The target is a calcineurin-like phosphoesterase domain-containing protein from Corynebacterium, and the sequence used here may cover only one domain of it.

Target sequence: MPNHAAAPILVVADIHLGRKQHGDKKTGPGIDWALDTLQRGAEAGARHLVMLGDVIDRKRFTEATYGEVTRFFARGLELFDTVVFIAGNHDVHHDLTAVIPEGVIVAKQEPQTIRTGGWALHTAAVEVDRDPRELVARFPTPIEKVPNLGLLHTSVTGEFSNNPCLPCTQEELAALGYGAWLLGHVHERITLADAPFAGWVGMGRAYLAAADGTAVQVADL

The binding site lies almost entirely in loops and is addressed by a minibinder of 63 residues.

Starting binder: MRRYYLIDAANPRNYEEHYFYNDNDVYDFLDDRDIEILDWDSEHEYYIVKDPDGKPGFVVEVR

On the target, the site combines a stretch containing Arg19, His22 and Lys25, a basic run of Arg58, Lys59 and Arg60, and the loops spanning Gly158 to Asn163 and His185 to Glu188. All structures and outcomes here are computed, so experiments might show something different. Each candidate is made from the current lead, initially the starting binder, and compared with it.

## Candidate 1: position 24

In the binder's first helix, asparagine 24 is changed to glutamine. The asparagine hydrogen-bonds to target Arg19 and rests against His187. The replacement is predicted to be neutral and is not kept. The longer amide reaches the backbone of target His185 and His187, but lost contacts with target Arg19 and Glu188 may offset that gain.

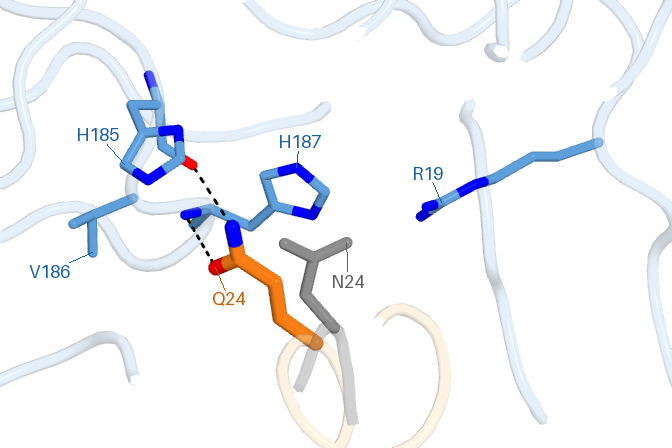
Asparagine 24 (gray) to glutamine (orange), with target Arg19, His185, Val186 and His187 in blue. Only one of the repeated predictions is pictured each time, with dashes for its possible hydrogen bonds; the discussion ignores those that don't recur across predictions.

## Candidate 2: positions 37 and 39

The third strand receives isoleucine 37 to leucine and aspartate 39 to threonine. Binder Ile37 lies against target His22, which Asp39 only grazes. This candidate is predicted to bind far worse. It has no reliable pose, and although the β-branched isoleucine may fit His22 better, neither replacement can be singled out.

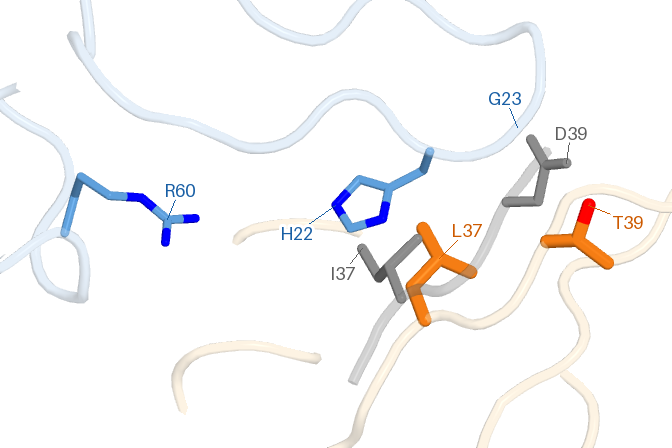
Isoleucine 37 to leucine and aspartate 39 to threonine, with target His22, Gly23 and Arg60.

## Candidate 3: positions 21 and 47

Tyrosine 21 to arginine is paired with tyrosine 47 to aspartate. Binder Tyr21, in a loop, lies along target Glu159 to Asn162 and hydrogen-bonds to the Glu159 backbone, while Tyr47, in the fourth strand, leans on target Lys25. The pair is predicted to be strongly deleterious, leaving the binder's placement uncertain. Loss of aromatic packing at either position could be responsible.

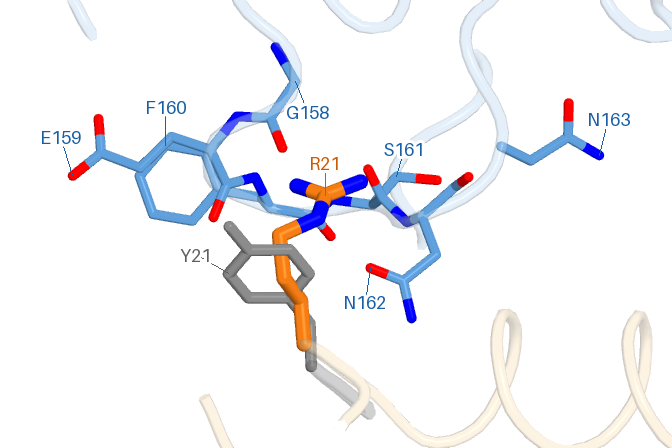
Tyrosine 21 to arginine, laid onto the earlier pose beside target Gly158 to Asn163.

## Candidate 4: position 32

Aspartate 32 to methionine alters a binder helix residue that forms a salt bridge with target Arg58. The replacement is predicted to diminish binding. No dependable complex emerges, but the likely cost is the loss of a negative charge beside the target's basic run.

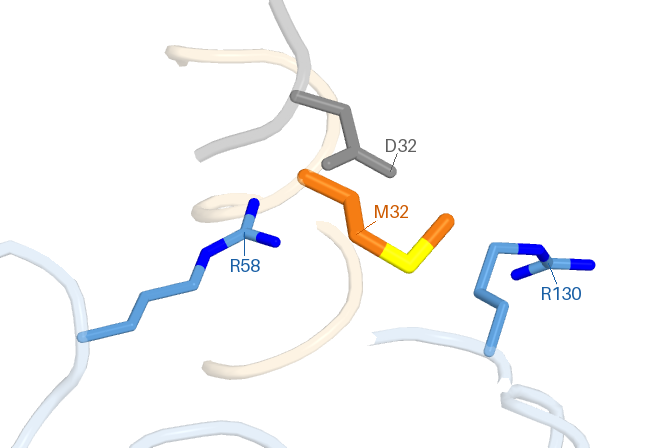
Aspartate 32 to methionine, with target Arg58 and Arg130.

## Candidate 5: positions 28 and 42

The replacements are aspartate 28 to lysine and serine 42 to methionine. From the binder helix, Asp28 forms a salt bridge and a backbone hydrogen bond with target Arg58 and also bonds to Asn163. Binder Ser42, in a loop, brushes target Asp24. The candidate underperforms greatly in silico and cannot be placed with confidence. Repulsion between the lysine and Arg58 is plausible, though the methionine may contribute.

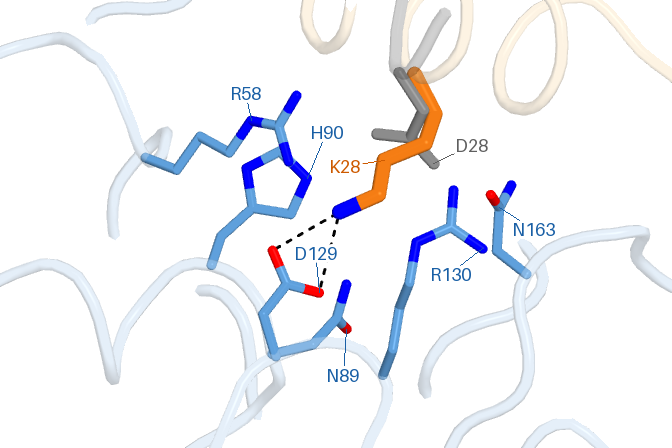
Aspartate 28 to lysine, with target residues including Arg58, His90 and Asn163.

## Candidate 6: positions 21 and 37

Tyrosine 21 to phenylalanine accompanies isoleucine 37 to lysine. The original residues meet the target's Glu159 to Asn162 segment and His22, respectively. Together the replacements are predicted to diminish binding sharply. Without a trustworthy pose, this candidate cannot distinguish losing a hydroxyl from putting charge at a hydrophobic contact.

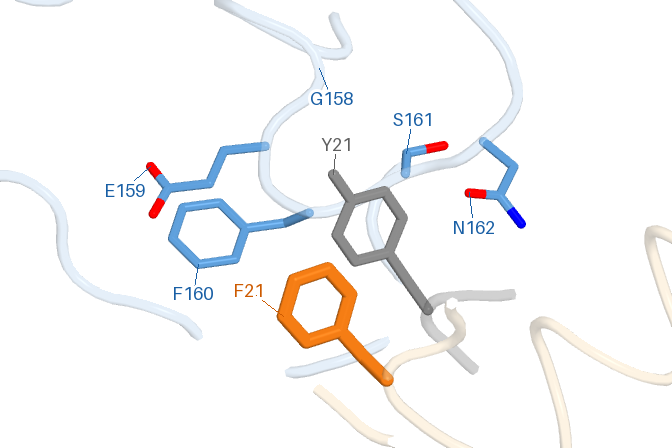
Tyrosine 21 to phenylalanine, beside target Gly158 to Asn162.

## Candidate 7: position 1

Methionine 1 to arginine changes the binder's N-terminal residue, which scarcely reaches target Asn162. The replacement is predicted to be beneficial, and this candidate becomes the current lead. The arginine hydrogen-bonds to Asn162, suggesting that a long polar donor suits this amide better than a thioether does.

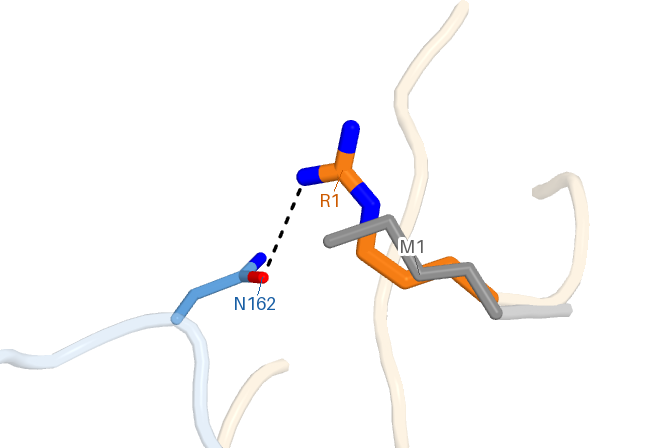
Methionine 1 to arginine, with target Asn162.

## Candidate 8: positions 37 and 40

Isoleucine 37 to leucine is combined with tryptophan 40 to glutamate in the third strand. Both original residues contact target His22, and the tryptophan also meets Lys25. The result is predicted to bind much worse, with no well-defined pose. Removing the broad indole surface may be costly, but the leucine, shared with candidate 2, could also be responsible.

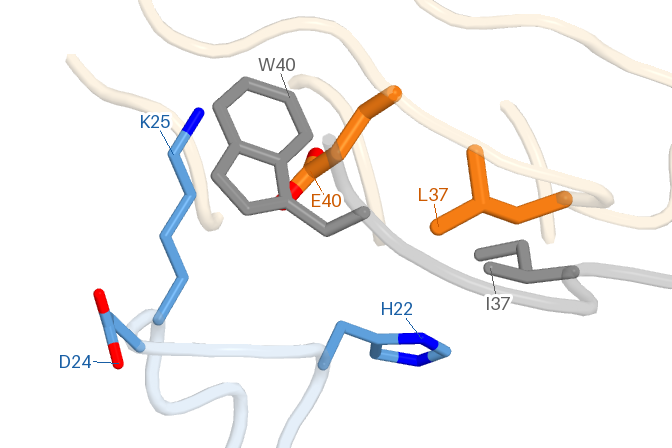
Tryptophan 40 to glutamate and isoleucine 37 to leucine, with target His22, Asp24 and Lys25.

## Candidate 9: position 21

Tyrosine 21 to phenylalanine now appears alone. In the current lead, the tyrosine lies along target Glu159 to Asn162 without its earlier hydrogen bond. The change is predicted to be neutral, and tyrosine stays. Phenylalanine covers the same residues, although binder Asp28 loses touch with target Asn163. The hydroxyl therefore seems dispensable, which points to the lysine as the problem in candidate 6, albeit in a slightly different background.

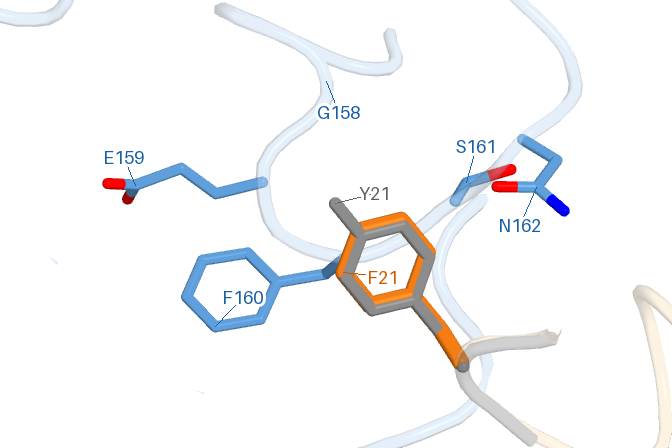
Tyrosine 21 to phenylalanine, along the target loop from Gly158 to Asn162.

## Candidate 10: position 25

Aspartate 25 to phenylalanine affects a binder helix residue that sits against target Asn162 and hydrogen-bonds to its backbone. It is predicted to be highly deleterious. The ring meets target Phe160 and Glu188 in a shifted pose. Despite new bonds to target His187 and Glu188, binder Arg1 and Tyr19 lose theirs to Asn162. The bulky ring probably disrupts the polar network around that residue.

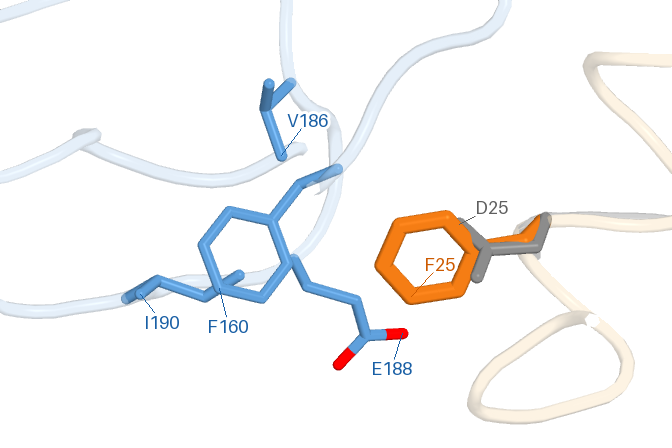
Aspartate 25 to phenylalanine, with the old binder laid onto the new pose near target Phe160, Val186, Glu188 and Ile190.

## Candidate 11: positions 21 and 37

Tyrosine 21 to arginine and isoleucine 37 to threonine alter the binder's contacts with target Glu159 to Asn162 and His22, respectively. In silico, the candidate underperforms by a wide margin, and its position is unresolved. Both replacements make a packing residue more polar, so either could explain the loss.

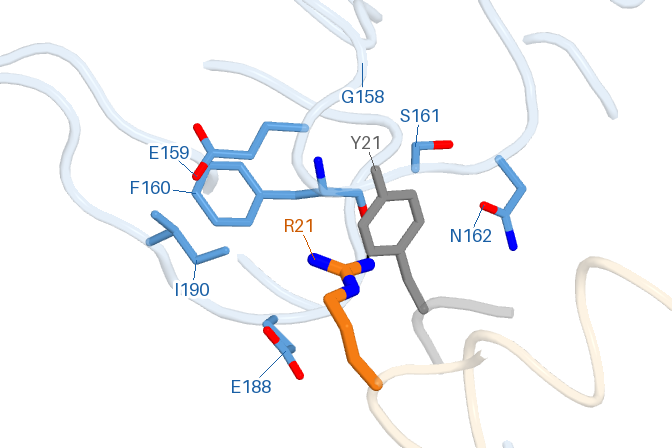
Tyrosine 21 to arginine, with target Gly158 to Asn162, Glu188 and Ile190.

## Candidate 12: positions 34 and 40

Aspartate 34 to tryptophan comes with tryptophan 40 to glutamine. Binder Asp34, in a loop, forms a salt bridge with target Lys59, while Trp40 rests on target His22 and Lys25. The combination is predicted to diminish binding greatly and yields no convincing complex. The cause may be the lost charge pair, the lost aromatic contact, or both.

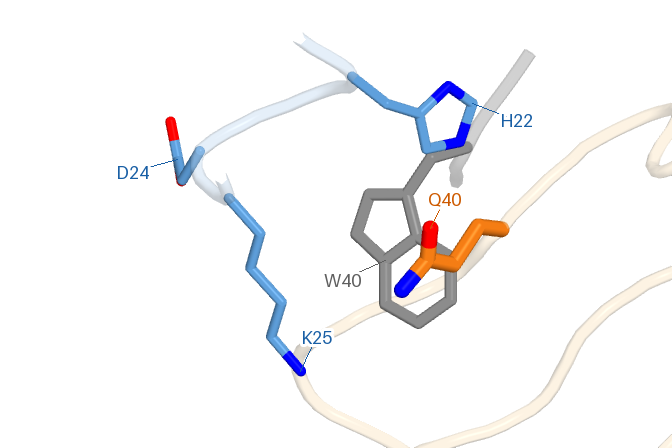
Tryptophan 40 to glutamine, with target His22, Asp24 and Lys25.

## Candidate 13: positions 24 and 27

The helix receives asparagine 24 to glutamine and tyrosine 27 to asparagine. Binder Asn24 contacts target Arg19 and His187, and binder Tyr27 lies against target Arg19 and Thr27. The pair is predicted to boost binding and joins Arg1 in the current lead.

Gln24 again bonds to the backbone of target His185 and His187, while Asn27 touches and hydrogen-bonds to target Arg60. These gains apparently outweigh lost bonds from binder Asp28, Asp31 and Asp32 to target His90, Arg58 and Arg130, respectively. Since glutamine alone is neutral in the starting binder, the benefit probably depends on Asn27 or on the combination.

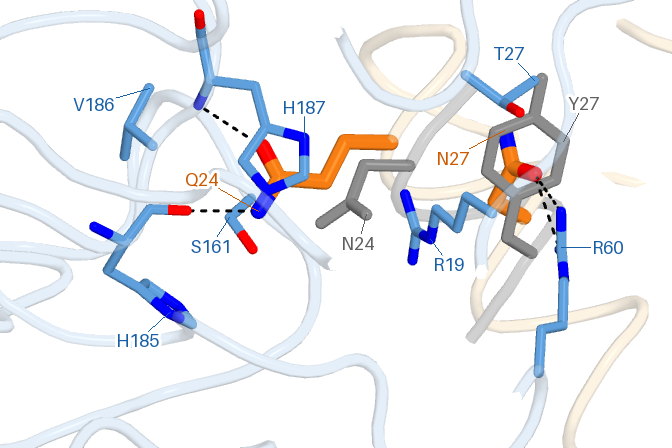
Tyrosine 27 to asparagine and asparagine 24 to glutamine, with target residues including Arg19, Arg60, His185 and His187.

## Candidate 14: positions 30 and 46

Leucine 30 to methionine, in the helix, is paired with tyrosine 46 to arginine, in the fourth strand. Neither original residue contacts the target consistently. The candidate outperforms the current lead in silico and takes its place. Binder Met30 only skims target Arg60 and Arg46 finds no lasting target partner, so the contacts do not explain the gain.

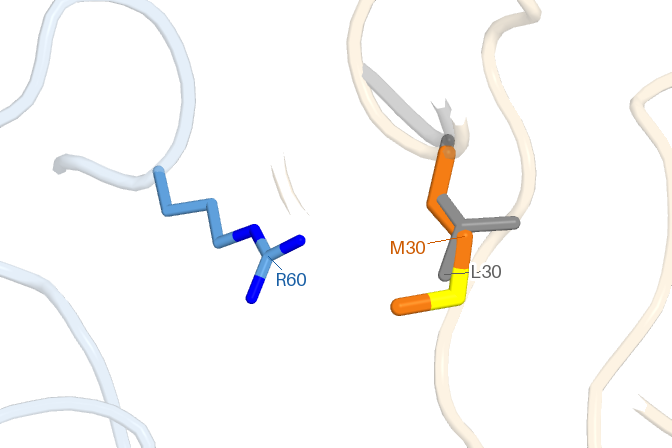
Leucine 30 to methionine, with target Arg60.

## Candidate 15: position 24

Glutamine 24 to asparagine restores the binder's starting residue. The glutamine bonds to the backbone of target His185 and His187 and nestles against Val186 and His187. The reversion is predicted to bind worse, so glutamine stays. Asparagine still touches His187 but lacks the backbone bonds, and contacts gained elsewhere with target Glu188 and His90 seem not to compensate. Unlike in the starting binder, it makes no bond to target Arg19, which may explain why the longer amide is preferred here.

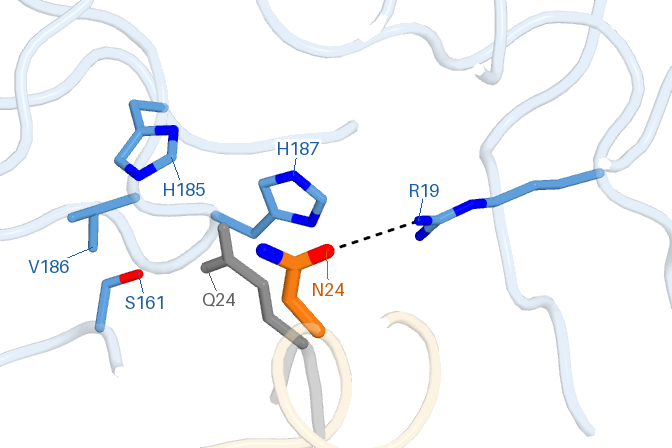
Glutamine 24 to asparagine, with target Arg19, Ser161 and His185 to His187.

## What the predictions favor

The best design is candidate 14, which carries Arg1, Gln24, Asn27, Met30 and Arg46. It is predicted to bind far better than the starting binder, through a confidently modelled interface.

Final binder: RRRYYLIDAANPRNYEEHYFYNDQDVNDFMDDRDIEILDWDSEHERYIVKDPDGKPGFVVEVR

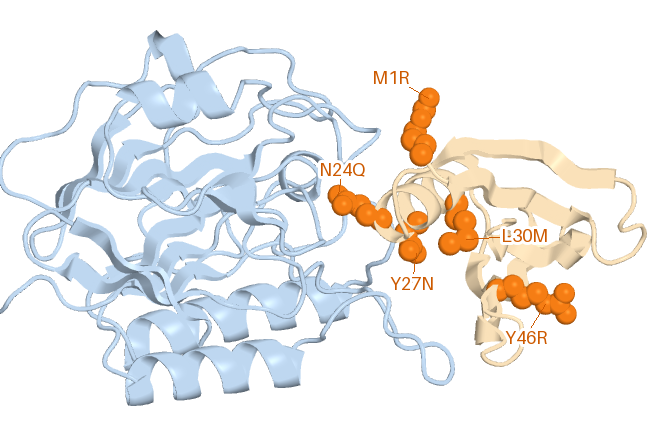
The final complex, with the target in pale blue, the binder in pale orange and side chains that differ from the start as orange spheres.

The predictions favor an acidic binder surface, formed by Asp28, Asp31, Asp32 and Asp34, opposite target Arg58 to Arg60, with binder Asp23 pairing with target Lys25. In the helix, they favor Asn27 beside target Arg60 together with Gln24, which is long enough to reach the backbone of target His185 and His187. Around target Asn162, they favor hydrogen bonds from binder Arg1, Asp25 and the Tyr19 backbone, with either tyrosine or phenylalanine at position 21. Binder Ile37, Trp40 and Tyr47 supply hydrophobic and aromatic cover for target His22 and Lys25, although the evidence for keeping them comes only from paired replacements.

The same predictions argue against removing or reversing negative charge near the target's basic run, placing a bulky ring at binder position 25, or exchanging the binder's packing residues at 21, 37, 40 and 47 for polar or charged ones.